Client: The target is a retroviral-like aspartic protease family protein from a Verrucomicrobiota bacterium.

Target sequence: MGTFNVGCLIKNAVDREKAVRIPKLMVDTGSEATWIPKRMLVQAAIKPEKRQAYQMANGQWLYRDVGYAVIRVGDLETIEEVVFAEPGDYSLLGAHTLEGLNLVVDSRSKRLIPGPVRQAQIAPRRMGDPGFVMPAREVQGKPGPAPVVAFPRRRKATKRNGNGSRH

Starting minibinder: QAFSEEILRLVLKRARNVAEYSSDSSRKQRTYDFLIYVLERNPDMSEELRQEFISLIEYYKKQQ

In silico complex, binder last:
Amino acid sequence: MGTFNVGCLIKNAVDREKAVRIPKLMVDTGSEATWIPKRMLVQAAIKPEKRQAYQMANGQWLYRDVGYAVIRVGDLETIEEVVFAEPGDYSLLGAHTLEGLNLVVDSRSKRLIPGPVRQAQIAPRRMGDPGFVMPAREVQGKPGPAPVVAFPRRRKATKRNGNGSRH
Amino acid sequence: QAFSEEILRLVLKRARNVAEYSSDSSRKQRTYDFLIYVLERNPDMSEELRQEFISLIEYYKKQQ
Repeated sequence: MGTFNVGCLIKNAVDREKAVRIPKLMVDTGSEATWIPKRMLVQAAIKPEKRQAYQMANGQWLYRDVGYAVIRVGDLETIEEVVFAEPGDYSLLGAHTLEGLNLVVDSRSKRLIPGPVRQAQIAPRRMGDPGFVMPAREVQGKPGPAPVVAFPRRRKATKRNGNGSRH
Repeated sequence: QAFSEEILRLVLKRARNVAEYSSDSSRKQRTYDFLIYVLERNPDMSEELRQEFISLIEYYKKQQ
């Protein structure tokens, strides 16, 4: 499977007139998070809100600032967590952003195409109601202190595969 | 300073989609953190929207 790039617009969620265009962002479904060059996020006045740790394939820890941005691809928008990519990191459009836009990769044509139609089975106001339960979700919330599991998947997918890693 | 009503609705839509269609605990944790971030930074949202955020935050809290 080959890689490909798409253009996107990154907007400040508070002041949508503060935006930056990114002409080539590599689509990488192996990365959960979207990685944007720090300078571009700063240009859009997007502030870091937290810091996350990533573990590289070689076991070294990598720490990056994380903020929130509106991401537009074509006519579609979503609001996402974005990683402040340092020099040497790749710029990546990650799987969570694709999910938020309801886009899937068409590997044959190297494009993003609309995903399956999504239809709420229960009224949206009730989805967060304690009585509205997706059974697997409550069970899944228990399998131990899974934060460690979540770290390795994100870091491995994004760091080593060309995110400008020095190694 | 504050998110527009349009952006607040976008946040809620995204959080509902994650609740309904994702099995990824990492994504759920990040969605929970984001809901709290938005609620705290937008104290002037309508009471209806505020209750929707609180309801979703409580849902995600029970997943932990």

Consultant: All structures and changes in binding here are computed predictions, not measurements.

Client: What do the binder edits Q1->M, R14->N and Y37->R do in round one?

Consultant: Predicted affinity stays about level, so the starting design remains the parent. In the first helix, N14 trades a salt bridge with target E80 for hydrogen bonds to T78, E80 and the I79 backbone. In the second, R37 loses tyrosine's hold on target E49 and Y68, while M1 now rests against E49. Gains and losses may cancel.

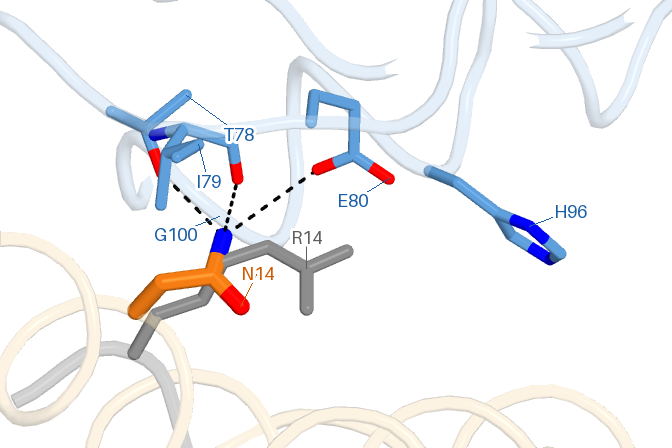
Binder edit R14->N, with the old side chain gray, the new one orange, and target residues including T78, I79 and E80 blue. These views use one predicted model apiece and draw its polar contacts as dashes; the text counts only contacts that most of the models share.

Client: What about I7->D, R27->S and K28->A?

Consultant: Predicted affinity falls. D7 turns a packing contact with target R16 into a salt bridge. But the short S27 keeps only a hydrogen bond to target E99, where arginine paired with that acid and gripped H96, which may be the cost. Position 28 has no lasting contact either way.

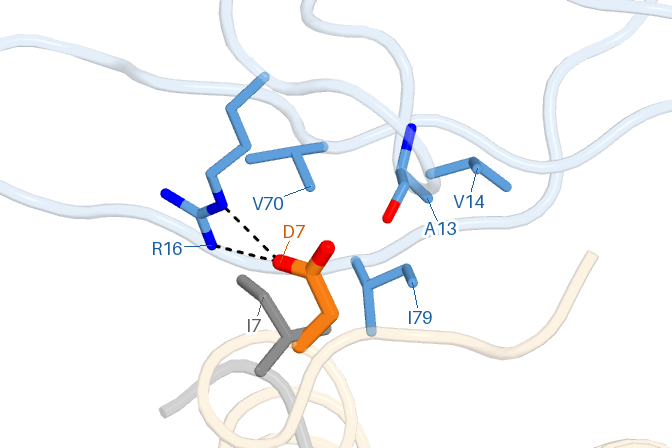
I7->D beside target A13, V14 and R16.

Client: And E20->I, S23->N and R27->F?

Consultant: This is a poorer predicted binder. F27 lies against target H96 and E99 but cannot replace arginine's charge or hydrogen bonds. I20 leans on target R118, giving up glutamate's contacts with Q121 and M134, and loop position 23 stays unengaged. Lost polar contacts are a plausible cause.

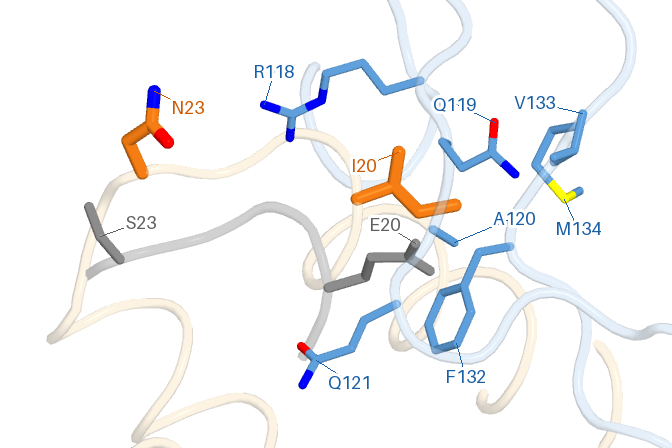
E20->I and S23->N with target R118, Q121 and M134.

Client: How does E52->Q fare alone?

Consultant: Predicted affinity is essentially unchanged, and the parent stays. Neither side chain at this third-helix position holds onto the target, so removing the charge probably matters little.

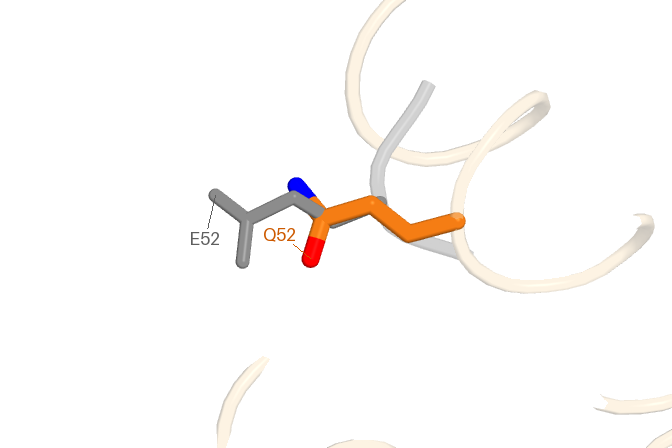
E52->Q, with no target residue near enough to draw.

Client: What does S4->P do?

Consultant: Predicted affinity rises, and this becomes the parent. Serine, in the loop before the first helix, had no stable contact, whereas proline packs against target V14. Its nonpolar ring suits valine and may also stiffen the loop. The binder shifts and its R27 loses a hydrogen bond to target H96, but the net gain belongs to this edit.

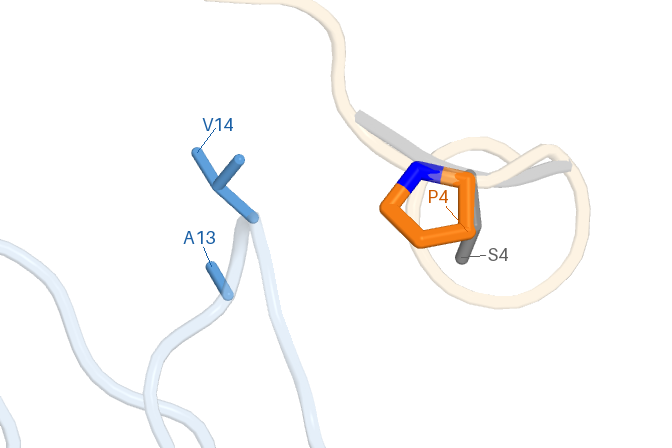
S4->P near target A13 and V14, with the old binder laid onto the new pose.

Client: Next, L10->K, Y21->W and L56->Y?

Consultant: Predicted affinity decreases. Leucine sat against target V70, T78 and I79, and lysine abandons that largely nonpolar patch for a salt bridge with E77, perhaps a poor exchange. W21 still meets target R118 but lacks tyrosine's hydrogen bond to the Q119 backbone. Y56, in the third helix, reaches target M127.

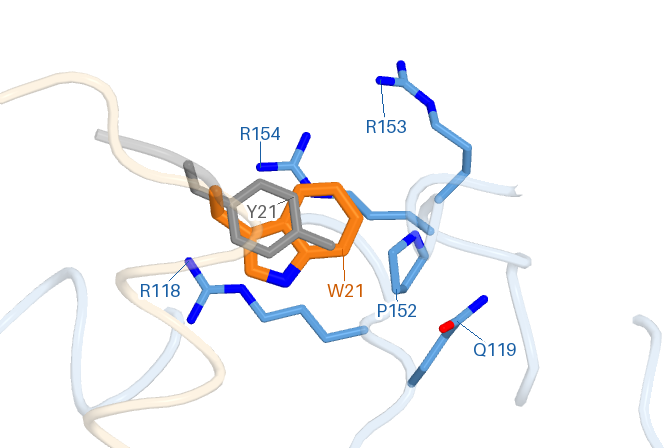
Y21->W near target R118 and Q119.

Client: What happens with E6->W, L10->F and R16->I, all in the binder's first helix?

Consultant: Predicted affinity falls sharply. W6 packs against the target's R16 but forfeits glutamate's salt bridge to it. F10 keeps target T78 and I79, adding E77 and losing V70, while binder I16 only grazes the target. Lost charge pairing and an ill-fitting ring could both contribute.

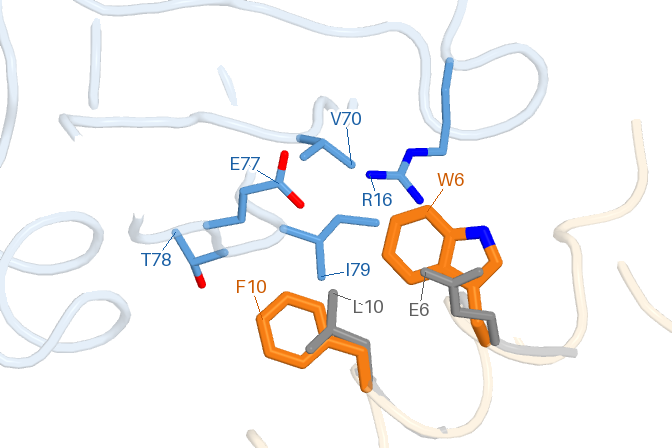
L10->F and E6->W with target R16, V70 and I79, the old binder laid onto the new pose.

Client: And I7->S, R14->N and I36->V?

Consultant: The result is a better predicted binder, and all three edits carry forward. Isoleucine only packed against target A13, while S7 hydrogen-bonds to its backbone and to target R16. N14 exchanges the salt bridge with target E80 for a hydrogen bond to T78, and position 36 stays off the interface. Small polar groups seem to suit this edge, though N14 also appeared in the neutral first round.

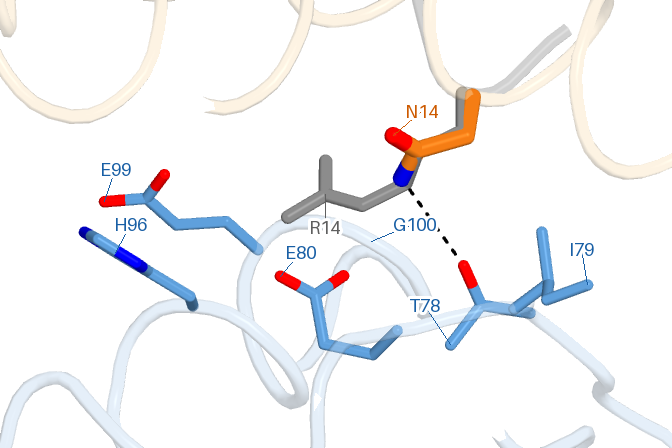
R14->N beside target T78, I79 and E80.

Client: What comes of P4->L, Y21->M and F34->Y?

Consultant: Predicted affinity decreases steeply. L4 keeps target V14 and adds A13 and R16, yet binder S7 loses its bond to that arginine. M21 leaves target R118 for E99 and N102, and Y34 retains Y68 but loses I79. Proline's rigidity may be missed, but the contacts don't clearly explain so large a drop.

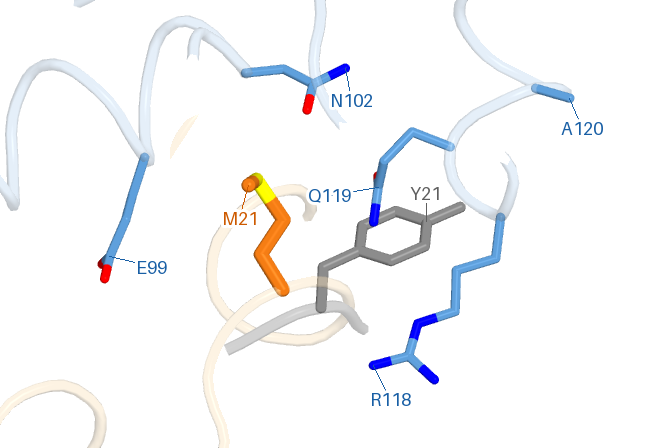
Y21->M with target E99, N102 and R118.

Client: How about E20->D, Y21->A and S26->I?

Consultant: Predicted affinity hardly moves, so the parent is kept. A21 leaves target R118 for E99, while D20 takes up packing on R118, possibly compensating. I26 loses serine's faint touch on target E32. Tyrosine at 21 appears dispensable in this setting.

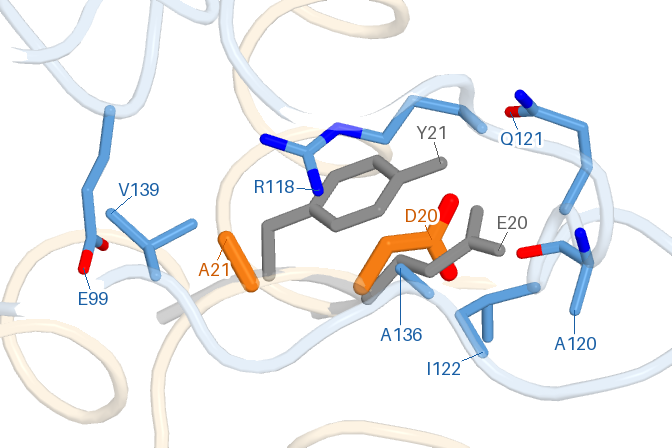
E20->D and Y21->A near target E99, R118 and A120, with the old binder laid onto the new pose.

Client: What of L10->F, D24->N and R27->S?

Consultant: That gives a much poorer predicted binder. F10 loses target T78 and reaches R16, which binder S7 no longer bonds to. S27 hydrogen-bonds to target H96 and E99 but gives up salt bridges with E80 and E99. N24 removes a negative charge near target E32, which ought to help, so suspicion falls on F10 and S27, each seen in an earlier setback.

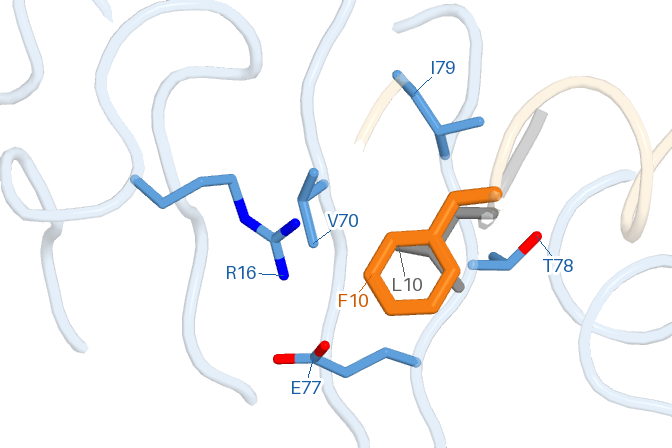
L10->F among target R16, V70, E77 and I79.

Client: And Q1->M, K13->Q and E20->A?

Consultant: Predicted affinity increases, making this the parent. Lysine only brushed target E77, whereas Q13 hydrogen-bonds to its backbone. A20 settles against target V117, where glutamate had merely skimmed A120, and M1 touches target V14 more lightly than glutamine did. Binder N17 also gains a backbone partner in target G100, so a closer fit along the first helix may be responsible.

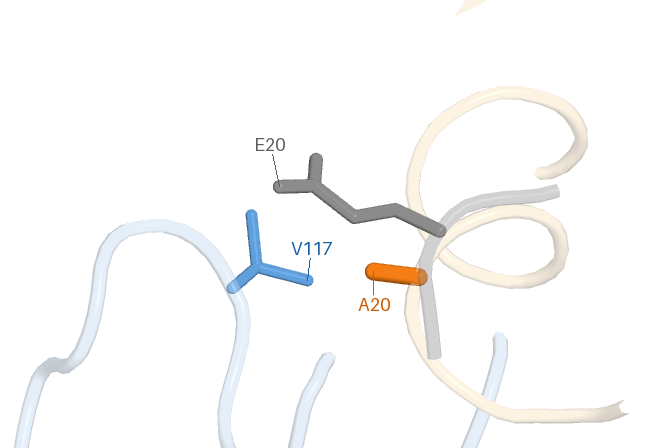
E20->A beside target V117, with the old binder laid onto the new pose.

Client: What follows from S7->T, R27->N, F34->R and Y37->V?

Consultant: Predicted affinity rises, and all four pass into the parent. T7 drops the bond to target R16 but keeps the one to the A13 backbone and adds packing there. R34 stays on target Y68, exchanging I79 for a salt bridge with E81, a natural match for this acidic strand. N27 loses arginine's salt bridges yet still packs on target H96 and hydrogen-bonds to E99. V37 releases target E49, and binder M1 and F3 move onto Y68. No single edit can take the credit.

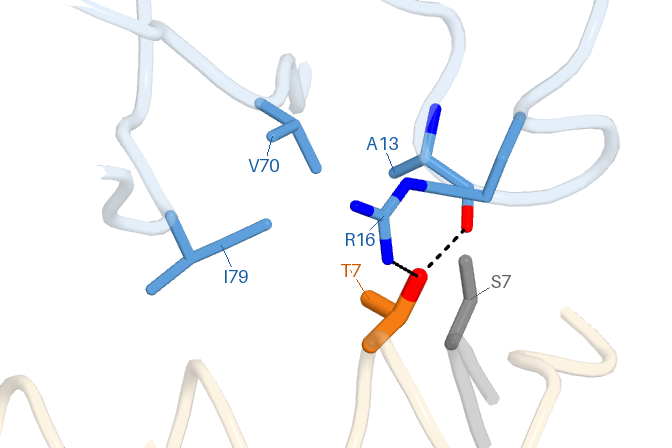
S7->T near target A13 and R16.

Client: Then S26->D, N27->R, R34->F and R41->A?

Consultant: Predicted affinity decreases. R27 regains salt bridges with target E80 and E99, and D26 swaps a hydrogen bond to target E32 for a salt bridge with K156. However, F34 and A41 give up pairing with target E81 and E49 respectively. Those charges farther along the second helix may be worth more.

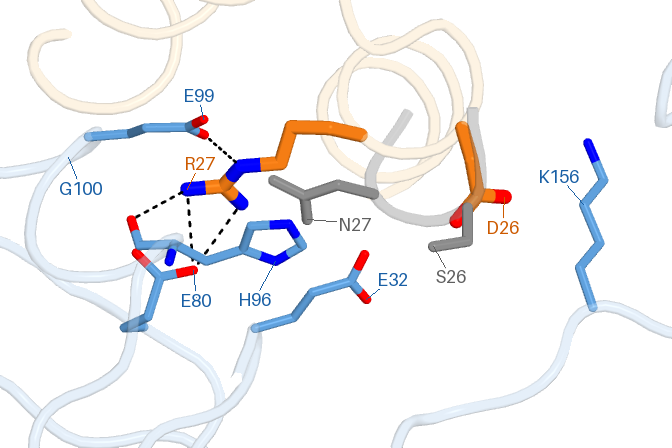
N27->R and S26->D with target E32, E80, E99 and K156.

Client: What about P4->G, N14->I and A20->E?

Consultant: Predicted affinity falls a long way. G4 loses target V14 and probably loosens the loop. I14 packs on target T78, but its side chain cannot make asparagine's hydrogen bonds to T78 and the I79 backbone. Position 20 makes only glancing contact before and after, so the other two edits look likelier causes.

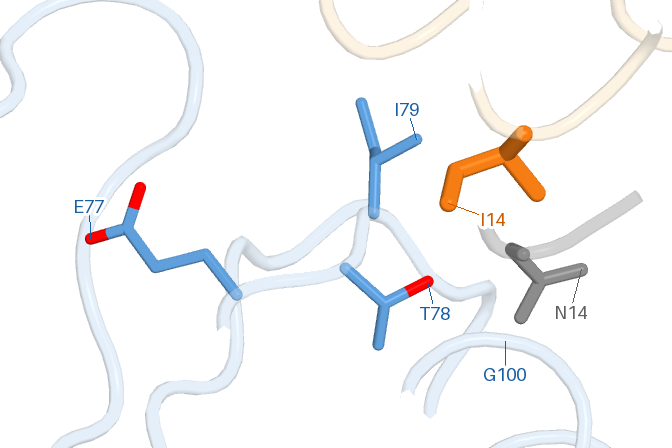
N14->I beside target T78 and I79.

Client: How do L10->H, A20->F and V38->S fare?

Consultant: This is a far poorer predicted binder, with no reliable placement on the target, so its contacts are unknown. Polar histidine replaces the leucine against target V70, E77 and T78, which may spoil that fit. Positions 20 and 38 had only marginal contacts, though phenylalanine adds considerable bulk.

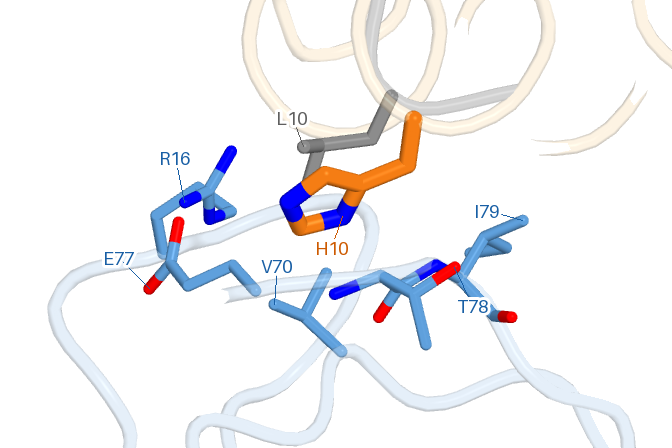
L10->H near target V70, E77 and T78, with the variant laid onto the parent's pose.

Client: And binder R16->F, Y21->D, R30->Q and V38->E?

Consultant: Predicted affinity decreases greatly, and the modelled complex is too uncertain to read. In the parent, Y21 lies against target N102, V117 and R118, and R30 pairs with target E80 and E81 while holding H96. Position 16 was unengaged, and 38 only brushed target Y68. Removing positive charges and adding negative ones plausibly hurts against this acidic face.

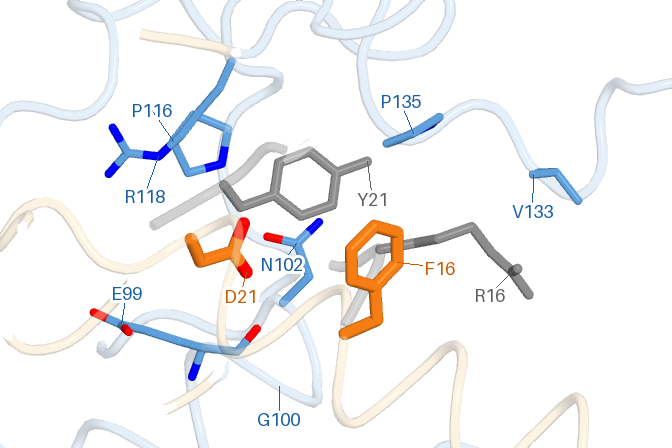
Y21->D and R16->F near target E99, N102 and R118, with the variant laid onto the parent's pose.

Client: Which design is best overall?

Consultant: The one from round thirteen, a far better predicted binder than the start, with a confidently modelled interface.

Its sequence: MAFPEETLRLVLQNARNVAAYSSDSSNKQRTYDRLVVVLERNPDMSEELRQEFISLIEYYKKQQ

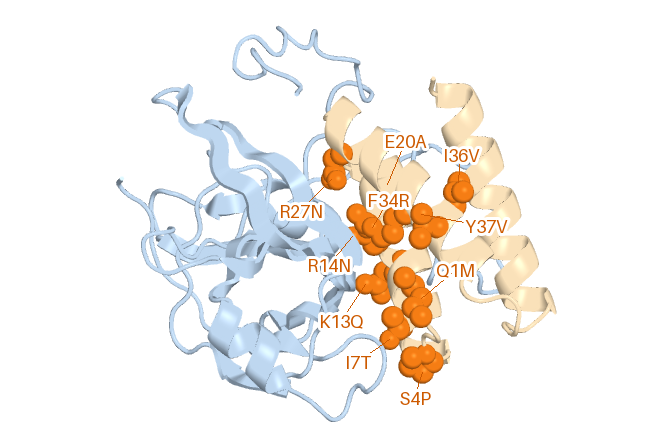
The whole final complex, with the target pale blue, the binder pale orange and side chains that differ from the start as orange spheres.

Client: So what does this target want from a binder?

Consultant: The predictions favor proline at binder position 4 against target V14, the only gain traced to a single edit. Along the first helix, they favor leucine at 10 on the target's V70 and T78, glutamate at 6 facing its R16, and neutral hydrogen-bonding side chains at 7, 13, 14 and 17 for the backbone of target A13, E77, I79 and G100. The best design also has a small residue at 20 and tyrosine at 21 against target R118, although alanine at 21 was once tolerated.

On the second helix, they favor arginines at 30, 34 and 41 facing target E80, E81 and E49, with asparagine at 27 meeting H96 and E99. They disfavor aromatic or charged replacements at 10, serine or phenylalanine at 27, isoleucine at 14, replacing P4, and stripping those arginines, though each of these warnings rests on edits made in combination.